Side-chain swaps in an antibody Fv against a histone demethylase SWIRM domain

A valine projects from a helix of the SWIRM domain of *Schizosaccharomyces pombe* lysine-specific histone demethylase 2 and meets the CDR-L3 loop of a designed antibody Fv. The heavy chain covers the neighboring helical and loop surface. All structures and binding outcomes described here are computational estimates, and none has been measured.

Target sequence: AAEAARKCNLDPRALESFEQHMLSDRLHDPVVLFHYFQIRNSICWLWIKNPTHAISRVEAQGVCVDRCLFQLASLAYEFLVRYGYINYGCLSFDSSF

Starting design: VH: QVQLQESGPGLVKPSETLSLTCTVSGFSVSSYFWHWVRQAPGKGLEWLGVINPGGLANYNTPFTSRLTISVDTSKNQFSLKLSSVTAADTAVYYCARLYTDYFDHWGQGTLVTVSS VL: EIVLTQSPDFQSVTPKEKVTITCRASQSVEKTLHWYQQKPDQSPKLLIKHASTLESGIPSRFSGSGSGTDFTLTINSLEAEDAATYYCQQAYELPLTFGQGTKLEIK

Predicted structure:
């Protein structure tokens, strides 16, 4: 997962500037932040594994071992899609994001 | 072209384990998200769970203690095991591919009856 | 979990007439709502994805609309082959859920 984040031009252990601006209120707790990175990096892995297949919100949630983490997955997904770290070049997926 | 085919016993005794396999052709089972959905006779569709390309499964809440979904990449198959079945588990079982967030391919379905 | 409530449960309709089926979500699913058709003894078949996008090969008499919590499937000129059960399905969050179904029959 960490290697996948690097292939997506992300530091696997740090927030990007816009990521911090977008999400800073939600990621205060170091334990929550640790889970966030594990999830975000796993979503990157899903993308890198098959970059012709756009990743959806429920597919991103599917990297979580527990449904209590689904909100973190949604936050990571929204950041990754909004700033073009995943799903770029996939014209068949809904681009309303 | 993606094709999905369910296989397994059509009759299972109460308290035993229901076991089904979905054979995938046209794509690698490790590349997509694979789901099980069931439909009791005369009833609606009920989502059971999914397995992702990394082999991690997520299950619908009522089934978390009884359901296992797994992948066999060497046979290009994914499987369902539902333990401790009762008559309420009698249903047509479908395997399905989720493409992004909708089901674009379904197997034909296989009826599994739980009866003595 | 997101509950989807369809209306009506059952409708008997005359050919060539317009049919409207609704789906209400217990919380917003944005546009992540899909419609399936299921004929007796058959697997479900995708009709509409993302509320309003017609799946390839589906007749243009089918259309969908809505966003958030209220969605509509419309059949503008019903044909005999459209007798089936119709399901909405949300994919906004796991667990994936379906509406209870709407059965259409031909008068």
């Amino acid at each position: 997962a960490a290697e996948a984040a690097r292939k997506c031009n992300l530091d696997p252990r740090a927030l990007e500037s816009f990521e911090q601006h977008m999400l800073s209120d939600r990621l205060h707790d170091p334990v929550v932040l640790f889970h966030y990175f594990q999830i975000r990096n796993s979503i990157c892995w899903l993308w890198i594994k098959n970059p012709t297949h756009a990743i959806s919100r429920v597919e991103a949630q599917g990297v979580c071992v527990d449904r209590c983490l689904f909100q973190l997955a949604s936050l990571a997904y929204e950041f990754l899609v909004r700033y073009g770290y995943i799903n770029y070049g996939c014209l068949s997926f809904d681009s309303s994001f | 072209q993606v094709q999905l085919q369910e296989s397994g016993p059509g009759l299972v005794k109460p308290s035993e384990t229901l076991s089904l396999t979905c054979t995938v052709s046209g794509f690698s089972v490790s590349s997509y998200f694979w789901h099980w959905v069931r439909q009791a006779p005369g009833k609606g569709l009920e989502w059971l769970g999914v397995i992702n390309p990394g082999g991690l499964a997520n299950y619908n809440t009522p089934f978390t203690s009884r359901l296992t979904i797994s992948v066999d990449t060497s046979k290009n198959q994914f499987s369902l095991k539902l333990s401790s079945v009762t008559a309420a588990d009698t249903a047509v079982y479908y395997c399905a591919r989720l493409y992004t967030d909708y089901f674009d391919h379904w197997g034909q379905g296989t009826l599994v009856t739980v009866s003595s | 979990e997101i509950v989807l409530t369809q209306s009506p449960d059952f409708q008997s309709v005359t050919p060539k007439e317009k049919v409207t089926i609704t789906c209400r979500a217990s919380q917003s699913v944005e546009k992540t709502l899909h419609w399936y058709q299921q004929k007796p003894d058959q697997s479900p078949k995708l009709l509409i994805k993302h509320a309003s996008t017609l799946e390839s090969g589906i007749p243009s008499r089918f259309s969908g609309s809505g966003s958030g919590t209220d969605f509509t499937l419309t059949i503008n000129s019903l044909e005999a082959e459209d007798a089936a059960t119709y399901y909405c399905q949300q994919a906004y969050e796991l667990p994936l859920t379906f509406g209870q179904g709407t059965k259409l029959e031909i008068k």

Binder residues carry H: or L: for the heavy or light chain, while target residues, such as that valine, V58, have no prefix. Numbering is sequential along each chain. Each variant is compared with the baseline, the best design up to that point.

The first swap, H:F33Y, adds a hydroxyl to a CDR-H1 ring that rests against L46 and E59. Predicted binding is essentially unchanged, and the baseline stays. The tyrosine hydrogen-bonds to the E59 backbone but leaves L46, so the polar gain may offset a hydrophobic loss.

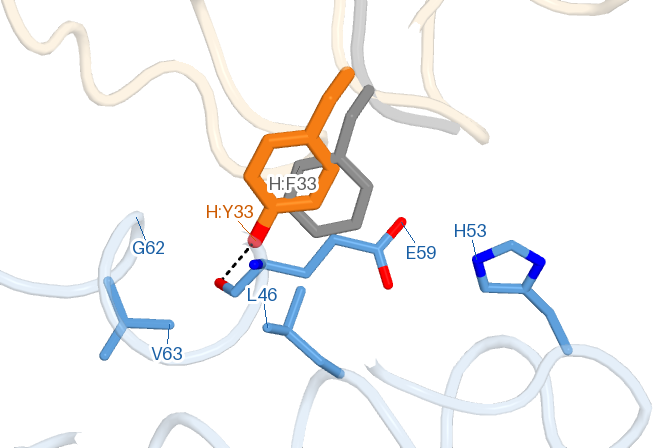
H:F33Y beside L46, H53, E59, G62 and V63, with the old side chain gray, the new one orange and target residues blue. Here and below, any dashes link polar atoms that lie close in one sampled model; some don't hold up in repeat predictions, and the text doesn't count them.

In CDR-L3, L:A91L enlarges an alanine that lies against V58. The calculation shows no preference, so alanine remains. Leucine meets the same valine and appears to fit without adding anything useful.

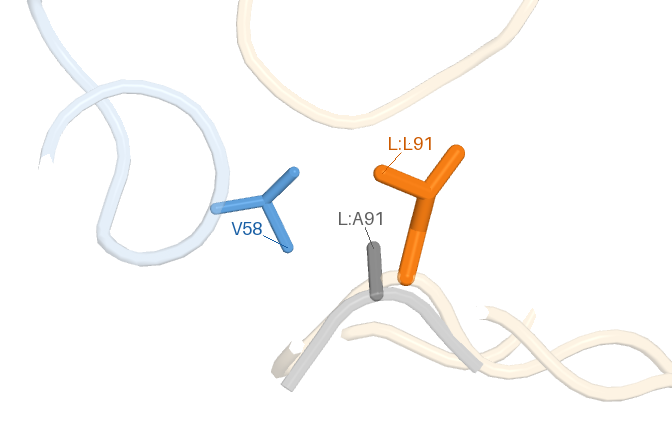
L:A91L next to target V58.

H:S31D places an acid in CDR-H1, where serine only grazes N50. This variant is predicted to bind more tightly and becomes the baseline. The aspartate forms a salt bridge with K49, and its backbone hydrogen-bonds to N50. Fuller engagement of these residues probably explains the gain, although H:P53 loses contact with W45 and K49.

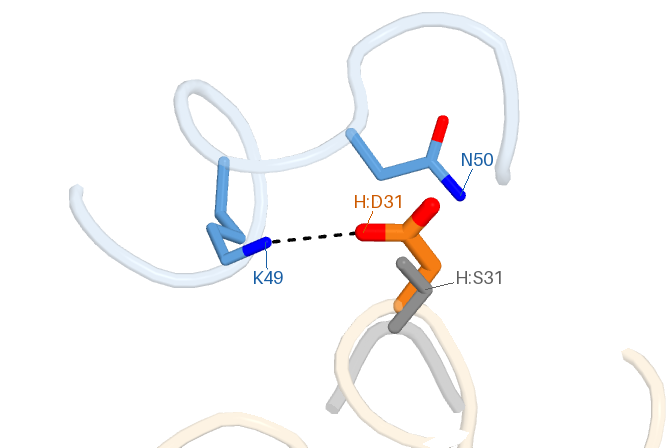
H:S31D with target K49 and N50.

H:Y99T removes a CDR-H3 ring that leans on H53. The predicted effect is slightly positive, and the swap is carried forward. Threonine has no stable target contact. Elsewhere, H:N52 reaches L46 and the L:Y92 backbone bonds to Q61, while CDR-H3 gives up other contacts. The smaller residue may let neighboring loops settle more comfortably.

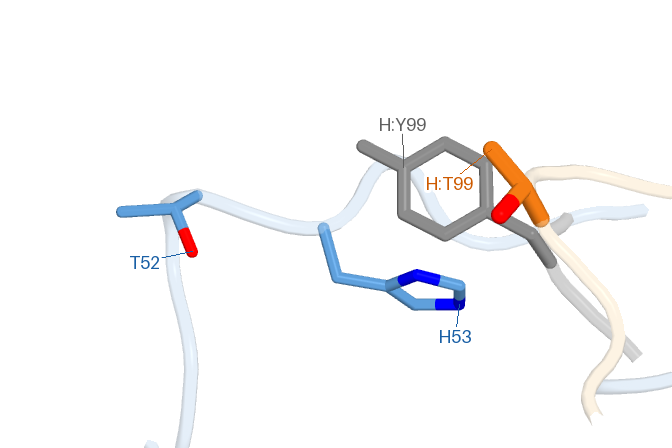
H:Y99T near target T52 and H53.

L:A91W introduces an indole where alanine now only brushes V58. The calculation strongly disfavors it, and it is dropped. Tryptophan presses against V58 and E59, but H:N58 loses its contact with G62 and its bond to the C64 backbone. Since leucine is tolerated here, the larger, rigid ring probably exceeds the available room and shifts the heavy chain.

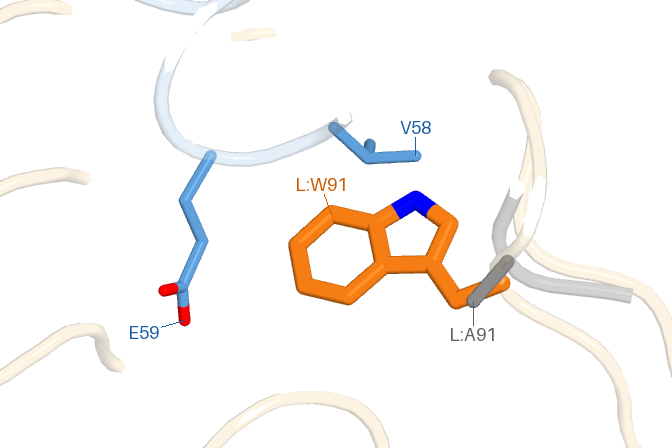
L:A91W with target V58 and E59.

In CDR-H2, H:P53W replaces a proline that sits against L46. Binding is predicted to be weaker, so proline stays. The tryptophan spreads across W45, L46, K49, N50, H53 and I55, while H:D31 loses its salt bridge and H:F33 parts from H53 and I55. The added bulk seems to compete with CDR-H1 for the same surface.

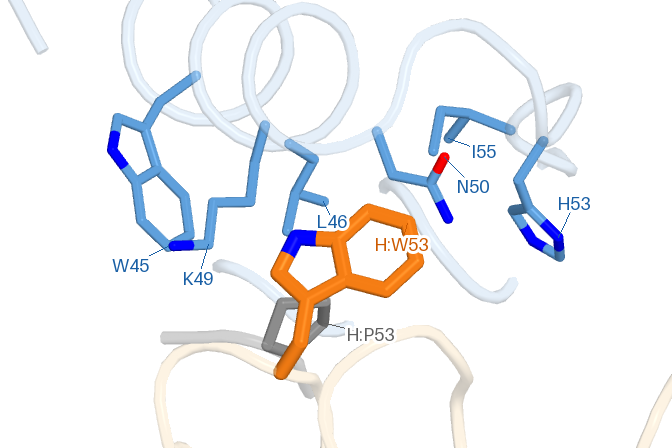
H:P53W among target W45, L46, K49, N50, H53 and I55.

H:T100R alters a CDR-H3 residue that touches F93 and bonds to S56 through its own backbone. The predicted effect is neutral, and the swap is not retained. Arginine preserves that bond and adds a salt bridge with D94, but the H:N58 bond to C64 disappears, possibly cancelling the benefit.

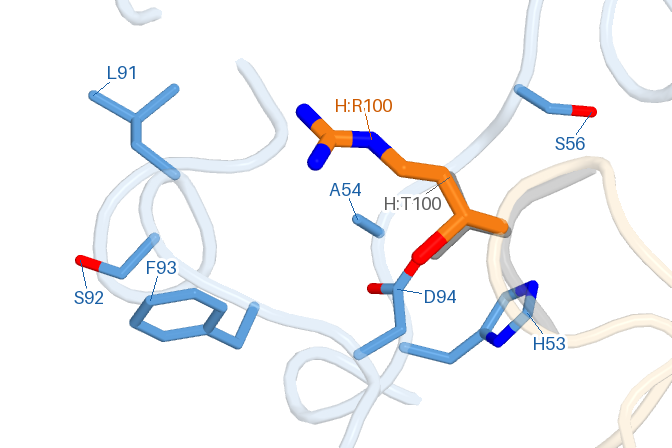
H:T100R with nearby target residues, including S56, F93 and D94.

Next door, H:D101S removes a charge from a residue in marginal contact with S56. The calculation rates the two designs about equally, leaving the baseline in place. Serine is just as peripheral, which suggests that the charge contributes little.

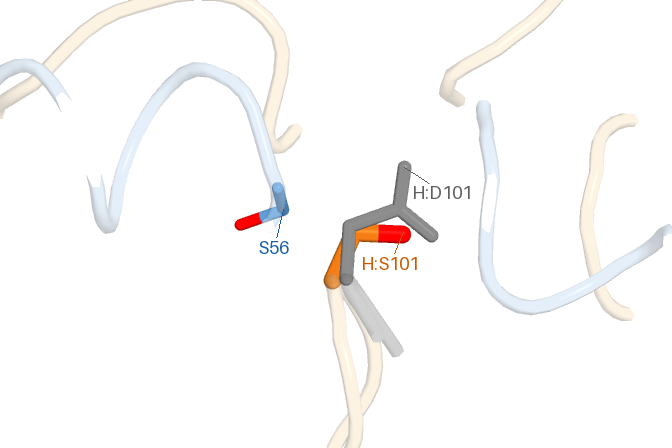
H:D101S beside target S56.

L:T32H changes a CDR-L1 threonine that has no consistent target contact. The variant is favored by the calculation and becomes the baseline. Histidine only skims R57, and H:T100 loses its contact with F93. These contacts do not explain the improvement.

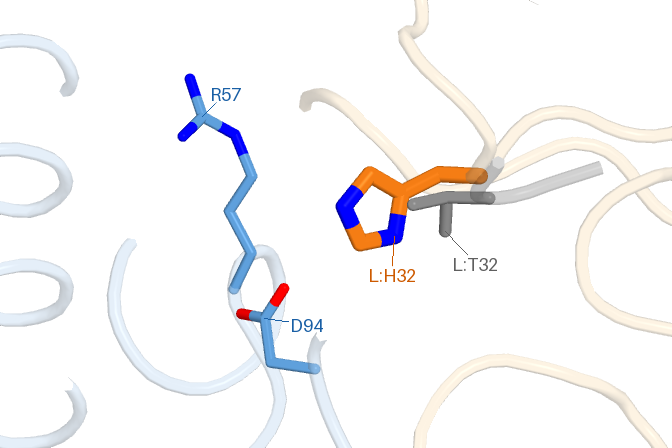
L:T32H near target R57 and D94.

H:D31H replaces the aspartate that pairs with K49 and lies against N50. Predicted binding hardly moves, and aspartate is kept. Histidine touches both residues and retains the backbone bond to N50 without a salt bridge. The earlier gain over serine may therefore reflect engagement of K49 and N50 more than negative charge itself.

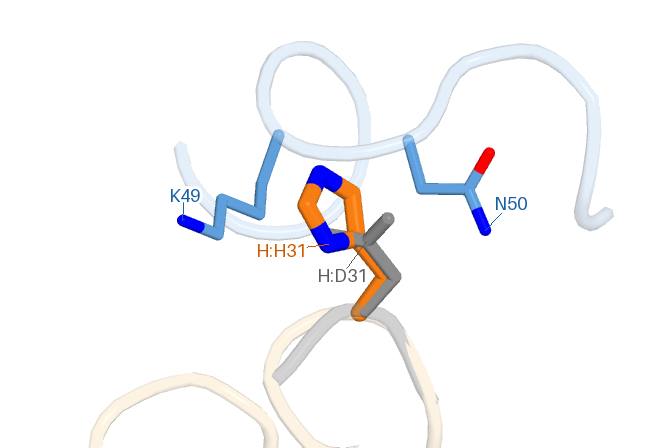
H:D31H with target K49 and N50.

L:L94S shortens a CDR-L3 leucine nestled among V58, Q61 and F70, whose backbone also bonds to Q61. The variant is predicted to bind much more weakly and is discarded. Serine keeps the backbone bond and the F70 contact but no longer packs against V58 or Q61. The leucine's value probably lies in filling this space with nonpolar surface, which a small polar residue cannot supply.

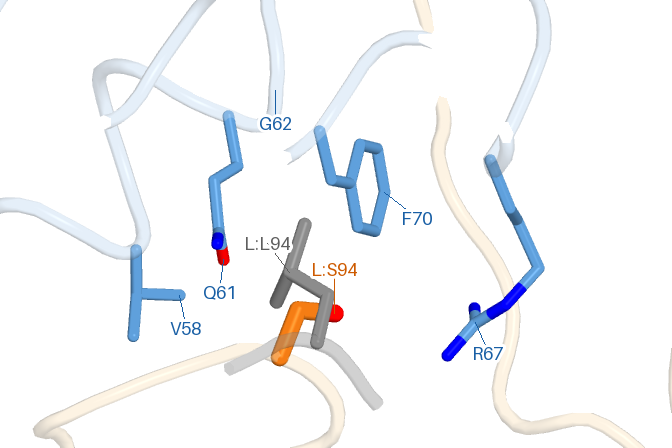
L:L94S among target V58, Q61, G62, R67 and F70.

H:L56K puts a charged residue in CDR-H2, where leucine covers V63 and V65. No clear change in binding is predicted, so leucine remains. Lysine hydrogen-bonds to the backbones of G62 and C64, while H:N58 loses its own bond to C64. Polar contacts appear to replace hydrophobic ones at roughly equal value.

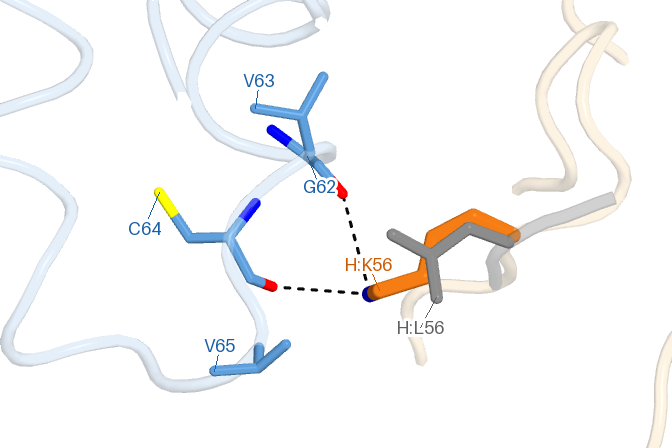
H:L56K alongside target G62, V63, C64 and V65.

H:S30F adds a ring to a CDR-H1 position that scarcely reaches K49. The predicted effect is slightly negative, and serine stays. Phenylalanine lies against K49, but H:N52 separates from L46. Contact with a flexible lysine may be too little to repay that loss.

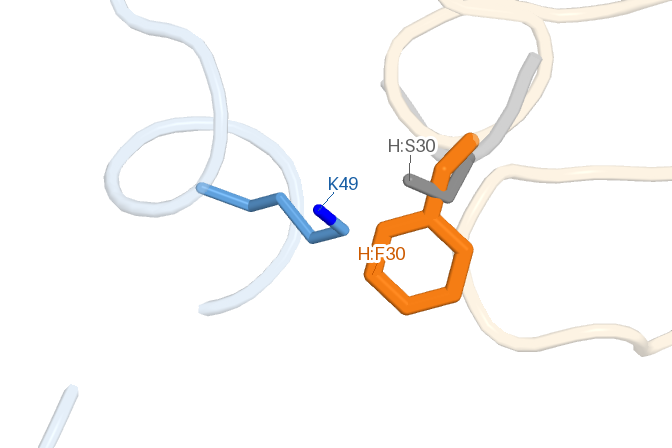
H:S30F next to target K49.

L:Y92E replaces a CDR-L3 tyrosine that both rests against and hydrogen-bonds to R57, with further bonds from its backbone to R57 and Q61. The calculation heavily disfavors the swap, which is set aside. Glutamate makes only glancing contact with R57, V58 and Q61, and L:L94 loses its packing against Q61. Despite the opposite charges, no salt bridge forms with R57. The ring probably provides a broad face for the arginine and holds the loop backbone in bonding position.

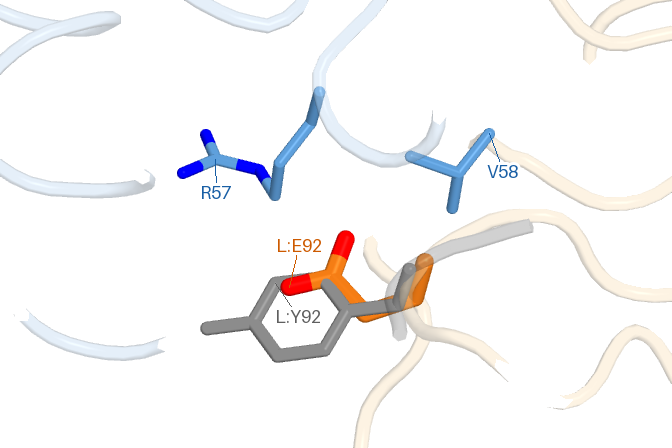
L:Y92E with target R57 and V58.

H:F33N exchanges the ring that now touches L46, H53, I55 and E59 for a small amide. Weaker binding is predicted, and phenylalanine is retained. Asparagine touches and hydrogen-bonds to E59 but loses the other partners, and H:D31 releases N50. Together with the neutral tyrosine variant, this suggests that the patch suits an aromatic ring better than a small polar group.

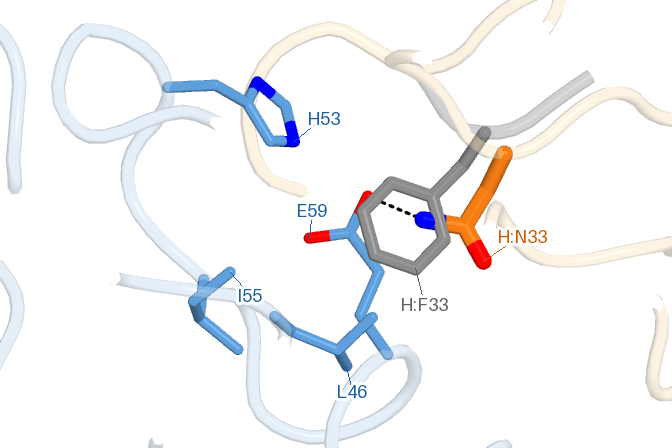
H:F33N among target L46, H53, I55 and E59.

L:E93S trims a CDR-L3 glutamate that lightly touches V58, Q61 and F70. The predicted effect is negligible, and the baseline holds. Serine stays on the fringe of those residues and R57, so the long acidic side chain seems dispensable.

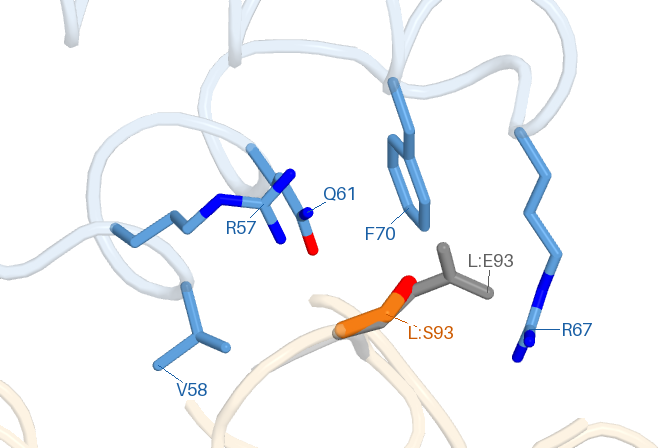
L:E93S near target R57, V58, Q61, R67 and F70.

L:E93V puts a branched hydrophobic residue in place of the same loosely engaged glutamate. This variant is predicted to bind about as well as the baseline and is not adopted. Valine also just grazes V58, Q61 and F70, apparently burying too little surface to help.

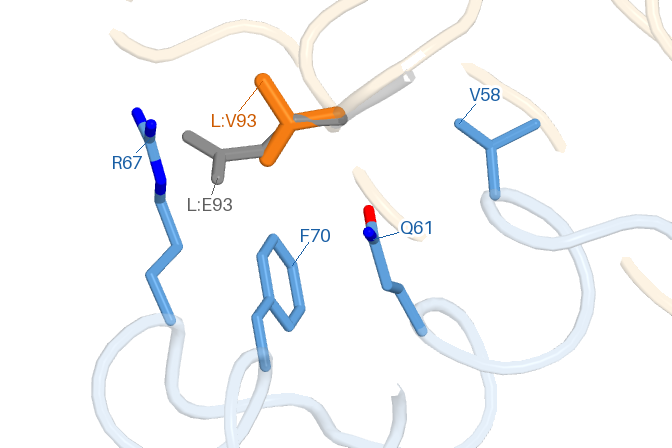
L:E93V near target V58, Q61, R67 and F70.

L:E93D keeps the charge but shortens the side chain that skirts V58, Q61 and F70. The calculation again finds little difference, and glutamate stays. Aspartate forms a salt bridge with R57 and a hydrogen bond to Q61, while H:Y32, H:L56 and H:N58 lose contacts with H53, V65 and C64, respectively. The local gains may be balanced by these heavy-chain losses.

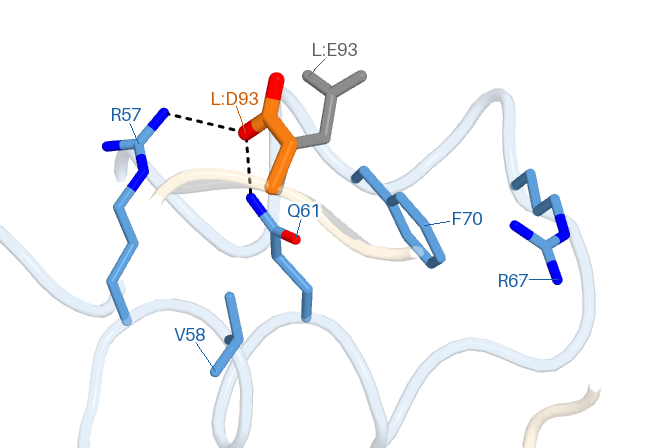
L:E93D near target R57, V58, Q61, R67 and F70.

The best design overall carries H:S31D, H:Y99T and L:T32H. It is predicted to bind much more tightly than the starting Fv, and its interface is modelled with confidence.

Final design: VH: QVQLQESGPGLVKPSETLSLTCTVSGFSVSDYFWHWVRQAPGKGLEWLGVINPGGLANYNTPFTSRLTISVDTSKNQFSLKLSSVTAADTAVYYCARLTTDYFDHWGQGTLVTVSS VL: EIVLTQSPDFQSVTPKEKVTITCRASQSVEKHLHWYQQKPDQSPKLLIKHASTLESGIPSRFSGSGSGTDFTLTINSLEAEDAATYYCQQAYELPLTFGQGTKLEIK

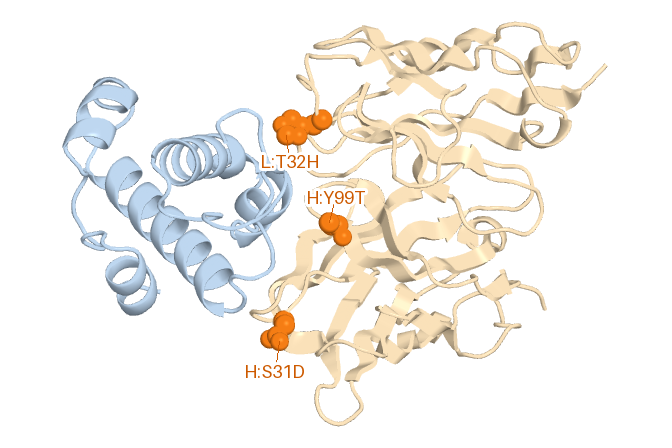
The final complex, with the target pale blue, the binder pale orange and the side chains that differ from the start as orange spheres.

Against this target, the predictions favor a binder anchored by CDR-L3, with tyrosine at L:92 against R57 and a leucine-like side chain at L:94 among V58, Q61 and F70. On the heavy chain, they favor an aromatic ring at H:33 near L46 and E59, and aspartate or histidine at H:31 to engage K49 and N50. Histidine at L:32 is preferred for reasons that remain unclear, and threonine is slightly preferred to tyrosine at H:99. H:N58 and L:L96 also contact the target in the model, though neither is varied, while H:56, H:100, H:101 and L:93 tolerate the swaps tried.

The predictions argue against replacing the anchors at L:92, L:94 and H:33 with smaller polar or acidic residues. They also disfavor large rings at L:91, at H:53 and, mildly, at H:30. An extra salt bridge or a broader contact does not by itself improve predicted binding, particularly when it displaces interactions that the neighboring loops already make.